Student: What surface of the target, enamine/imine deaminase, does this nanobody cover?

Tutor: It lies across the end of a helix, the loop that follows, and the neighboring C-terminal tail, reaching toward the N-terminal strands. Both the structures and the binding outcomes here are computer predictions, not measurements.

Student: Here is the target: MTVTHHDSNARMSQITVHNGTVYLAGQVPSDPSADMRGQTEQVLARIDDLLARAGTSKAQLIAAQIWVTSMAEFDQMNAAWDSWVVPGRPPVRAAVEAKLAKPEWKVEIMVTAALPEG

And the starting nanobody: EVQVVESGGGLVQPGGSLRLSCAASGFTFSFSKTVVGWYRQAPGNQHERVAIILATGITAYPDSVKGRFTISRDNAKNTGYLQMNSLKSEDTAVYYCAAIEVGPYLTFYWGQGTQVTVSS

Computed backbone of the complex, before any changes:
């Protein structure tokens, strides 16, 4: 089977790999007392860690889905994102408003990336 | 200075086997934390990844070589390997090893390349 699963529990994997593509589970902030910018920074730092565990980096991002709980805070999310994304190598992106699984979470981000292509 | 040196290439008949080695040295970081990749380039073609092994031991292969090529690593020797079985004429290429430092950016430390020629 070509799909591999990593950092898994009974419900889900944090990382799957198929055909040279890395899929991360949606990431949420660990300390939700932070504002939108701070929560987004925590999420992006977690994504960096998972991509590194998968042997790649944000320079290989393919796609990002962003959910925010309030569009009023969209610019705060983008401030963190714009500081983090690799110049010249942004992924395709959608960012939309949605309720998240816990009311204190302001942001969730799910990404895919390529394994190092050389 | 990080150095990566490939060896083990050569001329082989279709259906034959070769084992490539990728010796790395001069790291300021641990080889065991790198990703090792094998890449190949035939004349007139773009570079393609043929095998990758993560620090965790997780591997991936494109369909063109899956089941025939096996990547491995020996972290005690700072060495990666590519076992190539059931070789075909379309496997003829220069094979490059990379040790890959993973951070906010990827840093590739390339070897010089080793020629593999599959021909009757």
């Amino acid at each position: 089977m070509t799909v591999t699963h990593h950092d898994s529990n009974a419900r889900m994997s944090q990382i799957t790999v198929h055909n040279g593509t890395v899929y991360l589970a949606g990431q949420v902030p660990s300390d939700p007392s932070a504002d939108m910018r701070g929560q987004t920074e925590q999420v992006l730092a977690r994504i960096d860690d998972l991509l590194a565990r998968a042997g790649t980096s944000k320079a290989q991002l393919i796609a990002a889905q962003i959910w925010v709980t309030s569009m009023a805070e969209f610019d705060q999310m983008n401030a963190a994102w714009d500081s983090w994304v690799v110049p010249g190598r942004p992924p395709v992106r959608a960012a939309v408003e949605a309720k998240l699984a816990k009311p204190e979470w302001k942001v969730e981000i799910m990404v895919t990336a390529a394994l190092p292509e050389g | 200075e990080v150095q990566v040196v490939e060896s083990g290439g050569g001329l082989v008949q279709p259906g034959g086997s070769l084992r490539l080695s990728c010796a790395a040295s001069g790291f300021t970081f641990s080889f065991s934390k790198t990703v090792v990749g094998w890449y190949r380039q035939a004349p007139g073609n773009q570079h393609e990844r043929v095998a990758i092994i993560l620090a965790t031991g997780i591997t991936a292969y494109p369909d063109s070589v899956k089941g025939r090529f096996t990547i491995s690593r020996d972290n005690a020797k700072n060495t990666g390997y590519l076992q190539m079985n059931s070789l075909k004429s379309e496997d003829t290429a220069v094979y490059y090893c990379a040790a890959i430092e993973v951070g906010p950016y990827l840093t590739f430390y390339w070897g010089q390349g080793t020629q593999v020629t599959v021909s009757s």

Numbering runs sequentially along each chain, without an antibody scheme, and the baseline is the best design so far. What happens on changing the binder's glycine 103 to tyrosine and leucine 106 to valine, both in CDR3?

Tutor: Predicted binding is much weaker. In the baseline, Gly103 only grazes target Ser57, while Leu106 bridges loop and tail, touching target Thr56, Ser57, Gln60 and Pro116. The variant has no reliable pose. Valine may be too short or tyrosine too bulky, but their effects can't be separated.

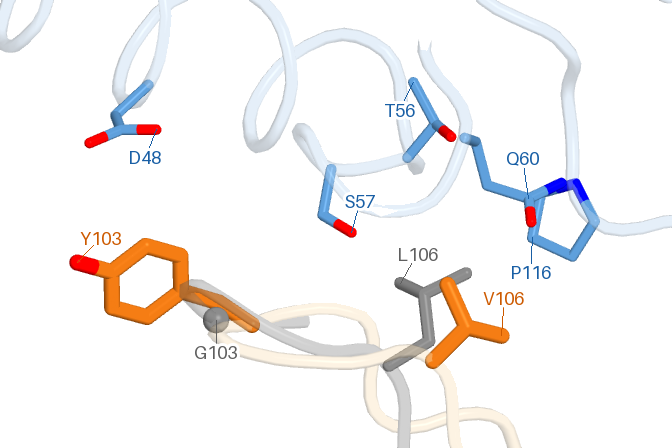
Leucine 106 to valine and glycine 103 to tyrosine, with old side chains gray, new ones orange, and target residues including Ser57, Gln60 and Pro116 blue. These views use one predicted model apiece and draw its polar contacts as dashes; a bond that most other predictions lack is treated as absent in the text.

Student: What about threonine 56 to histidine in CDR2, with leucine 106 to phenylalanine?

Tutor: A large predicted loss. Binder Thr56 originally just brushes target Arg53, and the new design can't be placed with confidence. A rigid ring might not fit where Leu106 sits, though histidine could also be responsible.

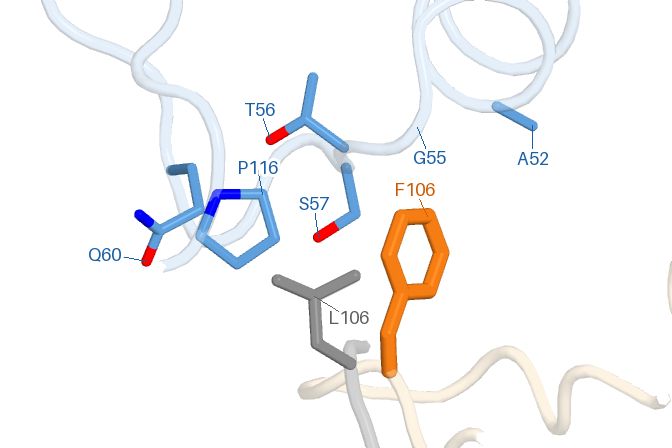
Leucine 106 to phenylalanine, beside target Thr56, Ser57, Gln60 and Pro116.

Student: And threonine 34 to leucine, in CDR1?

Tutor: Predicted binding is about the same, so the baseline stays. Neither side chain makes a lasting contact with the target. Binder Lys66 picks up target Met1, without evident benefit.

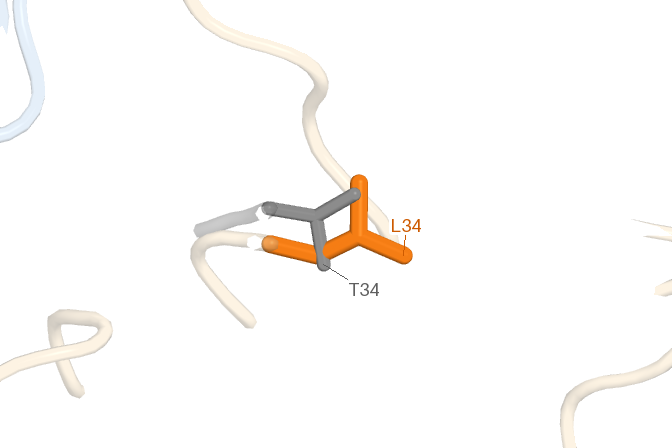
Threonine 34 to leucine, with no target residue near enough to draw.

Student: What does valine 102 to threonine do in CDR3?

Tutor: It makes little predicted difference and isn't adopted. Val102 rests against target Ala52, Gly55 and Thr56, and the similarly shaped threonine keeps Ala52 and Gly55. This spot appears to tolerate a hydroxyl.

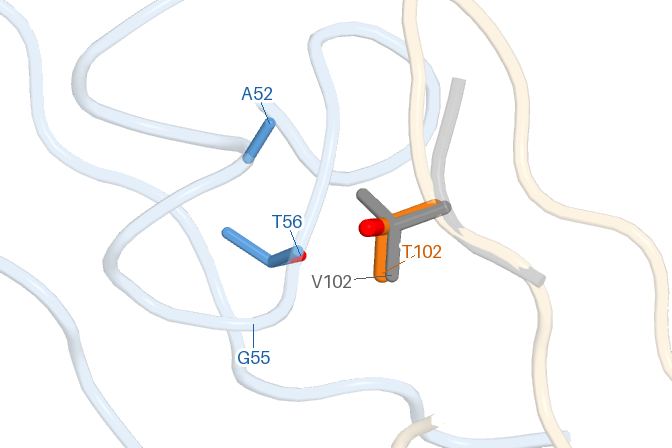
Valine 102 to threonine, beside target Ala52, Gly55 and Thr56.

Student: How about valine 35 to isoleucine in CDR1, with tyrosine 105 to tryptophan in CDR3?

Tutor: That design is predicted to bind more weakly. In the baseline, Val35 meets target Gly55, and Tyr105 meets target Val86. Both substitutions add bulk, so crowding is plausible, but the new pose is too uncertain to show it.

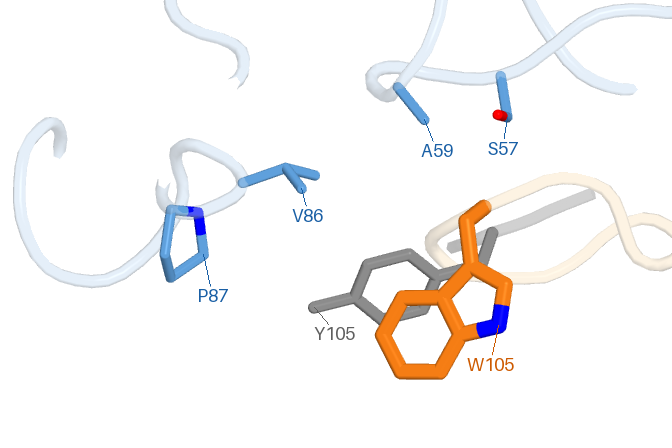
Tyrosine 105 to tryptophan, near target Ser57, Ala59, Val86 and Pro87.

Student: And valine 35 to leucine, with threonine 56 to aspartate?

Tutor: Predicted binding weakens, and no dependable pose emerges. Target Gly55 has no side chain, so Val35 lies against backbone, where leucine may lack room. Aspartate could in principle pair with target Arg53, but nothing shows that here, and either substitution may be at fault.

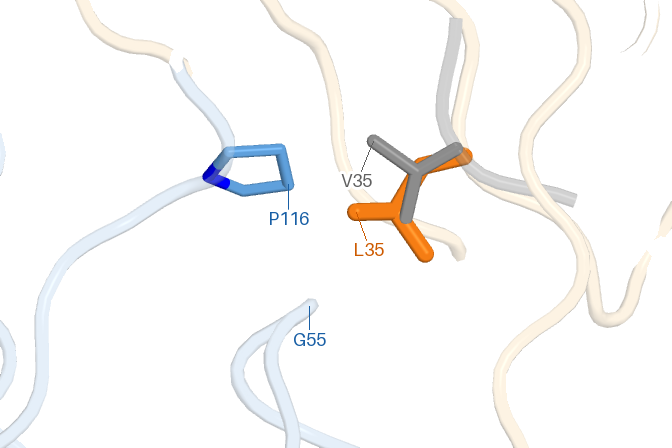
Valine 35 to leucine, near target Gly55 and Pro116.

Student: What comes of tyrosine 105 to glutamate?

Tutor: The prediction hardly moves. The ring's contact with target Val86 goes, glutamate skims target Ser57, and binder Lys66 reaches target Met1. The ring seems dispensable, but the baseline stands.

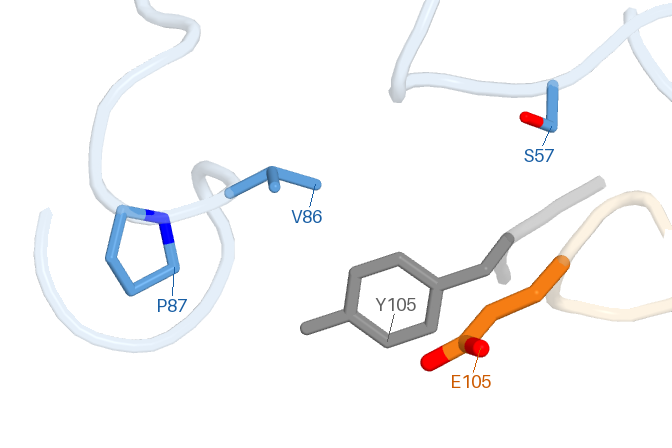
Tyrosine 105 to glutamate, near target Ser57, Val86 and Pro87.

Student: And phenylalanine 108 to serine, in CDR3?

Tutor: The predicted loss is large. Phe108 lies against Pro116 and Gly118 in the target's tail, and with serine the binder has no trustworthy placement. Aromatic rings pack well against proline, and a small polar side chain probably can't replace that surface.

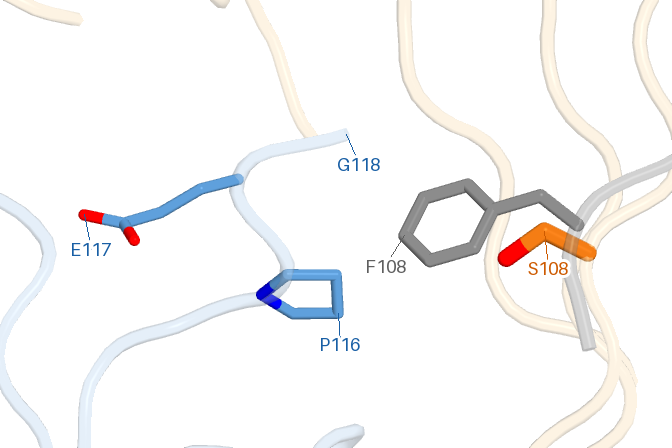
Phenylalanine 108 to serine, laid onto the earlier design's pose beside target Pro116, Glu117 and Gly118.

Student: What about tyrosine 105 to tryptophan alone?

Tutor: Predicted binding is essentially unchanged, so the starting design remains the baseline. Tryptophan trades tyrosine's packing on target Val86 for glancing contact with Ser57 and Val86. Its harmlessness suggests that the earlier paired loss comes from binder Ile35, alone or in combination.

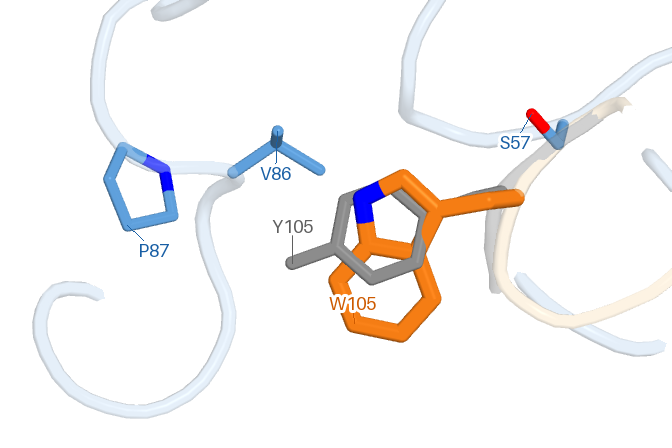
Tyrosine 105 to tryptophan, near target Ser57, Val86 and Pro87.

Student: And tyrosine 105 to leucine, with leucine 106 to methionine?

Tutor: A predicted loss. The pose is uncertain, so the fate of the contacts with target Val86, the loop and Pro116 is unknown. Since binder position 105 tolerates very different residues, I suspect the flexible methionine fills Leu106's niche less well, though it isn't isolated.

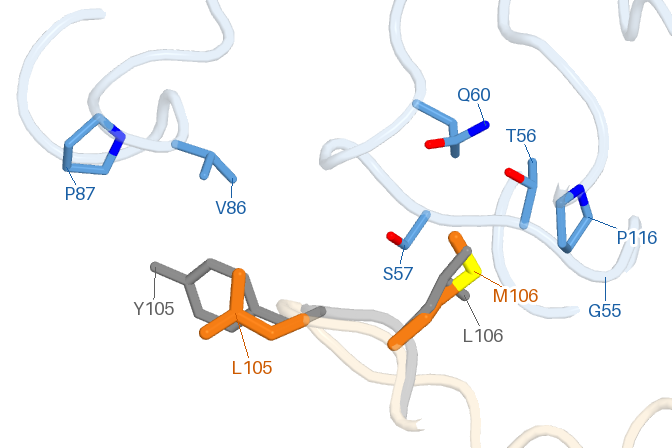
Leucine 106 to methionine and tyrosine 105 to leucine, near target Gln60, Val86 and Pro116.

Student: What about leucine 54 to glycine in CDR2, with valine 102 to threonine?

Tutor: Predicted binding is stronger, and both substitutions enter the baseline. Where Leu54 presses on target Ala54 and Gly55, glycine only skims the stretch from Ala52 to Gly55. Binder Thr102 also touches lightly, and Leu106 loses target Thr56. Meanwhile binder Ile58 gains target Ala54, and framework Arg49 exchanges hydrogen bonds to the tail's backbone for packing on target Leu115 and a salt bridge with Glu117.

Thr102 alone is neutral, which points to glycine or the pairing. Removing a side chain may let CDR2 settle against the helix end.

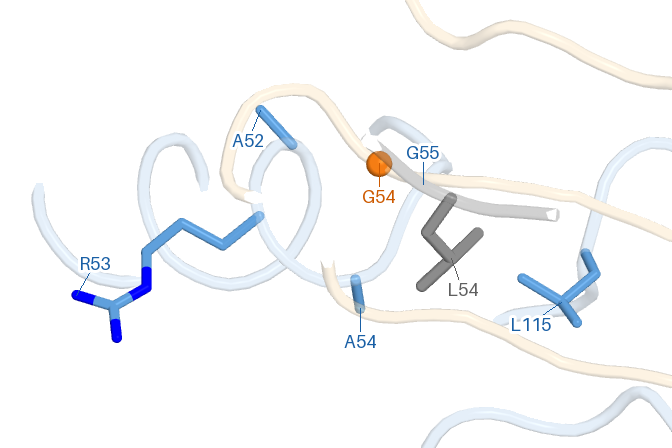
Leucine 54 to glycine, beside target Ala52, Arg53, Ala54 and Gly55.

Student: How does valine 35 to glycine fare?

Tutor: It weakens predicted binding, so valine stays. The contact with target Gly55 disappears, and new packing by binder Thr102 and Leu106 on the target's loop apparently doesn't compensate. Valine probably fills a small space that glycine leaves empty.

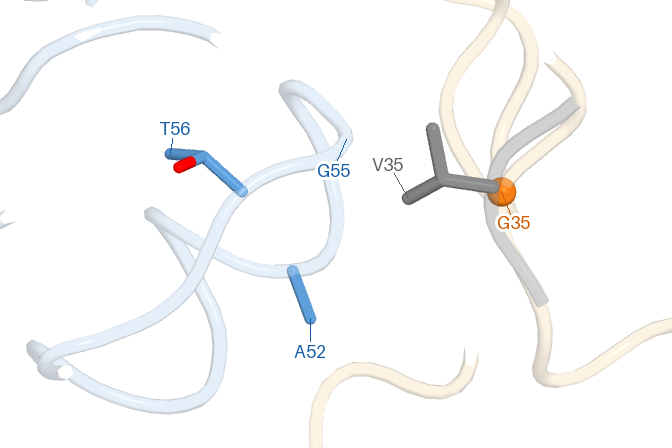
Valine 35 to glycine, near target Ala52, Gly55 and Thr56.

Student: And alanine 55 to proline, in CDR2?

Tutor: A predicted gain, carried into the baseline. Alanine scarcely reaches target Ala52 and Arg53, whereas proline sits against Ala52. Binder Thr56 gains a hydrogen bond to the backbone of target Arg53, and binder Arg49 regains its bond to Pro116. Proline restricts the backbone and may hold CDR2 in a shape that suits the helix.

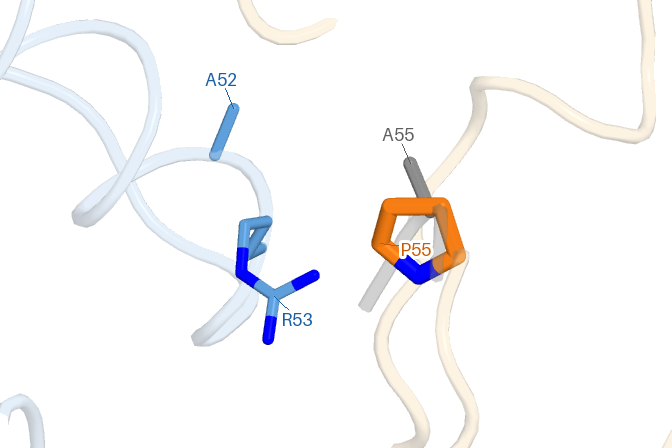
Alanine 55 to proline, beside target Ala52 and Arg53.

Student: What about threonine 56 to isoleucine, with tyrosine 105 to glutamate?

Tutor: Together they strengthen predicted binding, and both are kept. Ile56 still contacts target Arg53 but gives up threonine's hydrogen bond, Glu105 touches target Val86 as tyrosine does, and binder Pro55 loses target Ala52. These contacts don't explain the gain. Isoleucine may suit the nonpolar stem of arginine, but glutamate's neutral result comes from an older baseline, so neither earns sole credit.

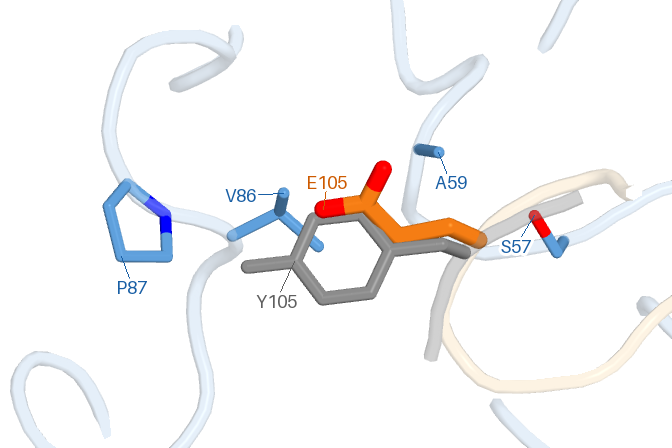
Tyrosine 105 to glutamate, near target Ser57, Ala59, Val86 and Pro87.

Student: And phenylalanine 108 to tyrosine?

Tutor: Binding is predicted to be stronger, making this the baseline. The ring keeps target Pro116 and Gly118, and the residue now hydrogen-bonds to the backbone of Glu117 and Gly118. An exposed tail offers free backbone groups, which plausibly suits the added hydroxyl. Elsewhere, binder Pro104 forms a backbone hydrogen bond with target Ala59, and Leu106 recovers target Thr56.

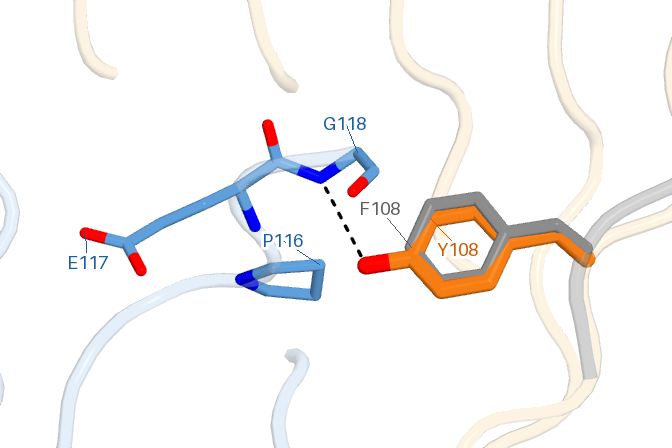
Phenylalanine 108 to tyrosine, beside target Pro116, Glu117 and Gly118.

Student: What does alanine 60 to leucine do in CDR2?

Tutor: It brings a predicted gain and joins the baseline. Alanine barely reaches target Leu115, while leucine nestles against Met1, Gly20 and Leu115, probably covering more nonpolar surface. Binder Val35, Ile56 and Thr102 gain target Pro116, His6 and Gly55 respectively, although some tail contacts go, including those of framework Tyr39 with Pro116 and Glu117.

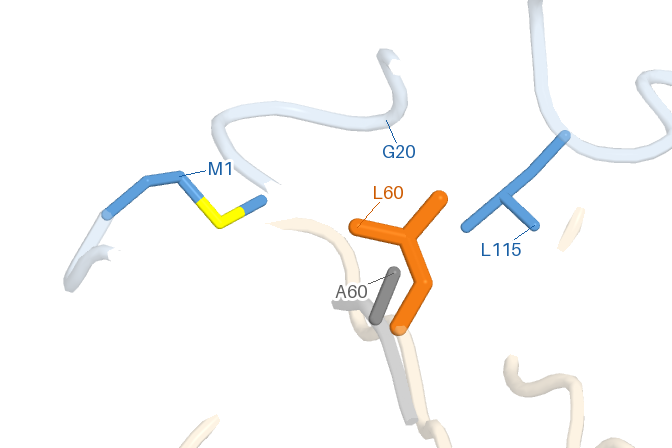
Alanine 60 to leucine, beside target Met1, Gly20 and Leu115.

Student: Which design is best overall?

Tutor: This last one, with a confidently modelled interface and far stronger predicted binding than the start. It carries Gly54, Pro55, Ile56, Leu60, Thr102, Glu105 and Tyr108: EVQVVESGGGLVQPGGSLRLSCAASGFTFSFSKTVVGWYRQAPGNQHERVAIIGPIGITLYPDSVKGRFTISRDNAKNTGYLQMNSLKSEDTAVYYCAAIETGPELTYYWGQGTQVTVSS

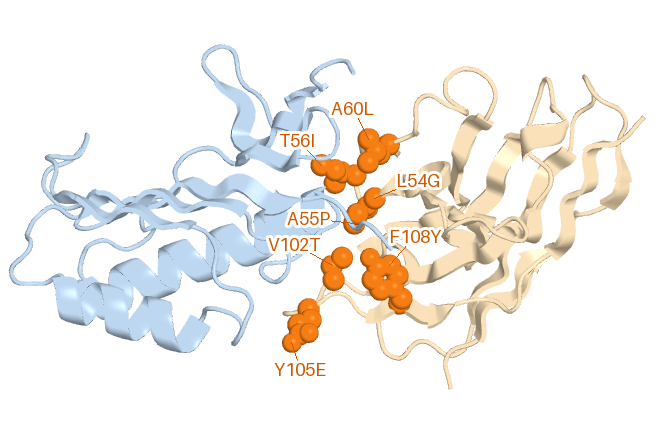
The whole final complex, with the target pale blue, the binder pale orange, and side chains that differ from the start as orange spheres.

Student: So what does this target want from a binder?

Tutor: The predictions favor nonpolar side chains around the target's Leu115 and Pro116, supplied by binder Val35, Ile52, Leu60, Ile100 and Leu106. They also favor hydrogen bonds to the tail's backbone, from binder Arg49 and Tyr108, with an aromatic ring retained at 108.

At the helix end, the preferred CDR2 has glycine at 54 and proline at 55, followed by Ile56 and Ile58 against target Arg53, Ala54 and His6. Binder position 102 accepts valine or threonine, and 105 accepts aromatic or acidic residues.

The predictions argue against serine at 108 and glycine at 35. They also suggest avoiding a larger residue at 35 or a replacement for Leu106, though that evidence comes only from paired substitutions.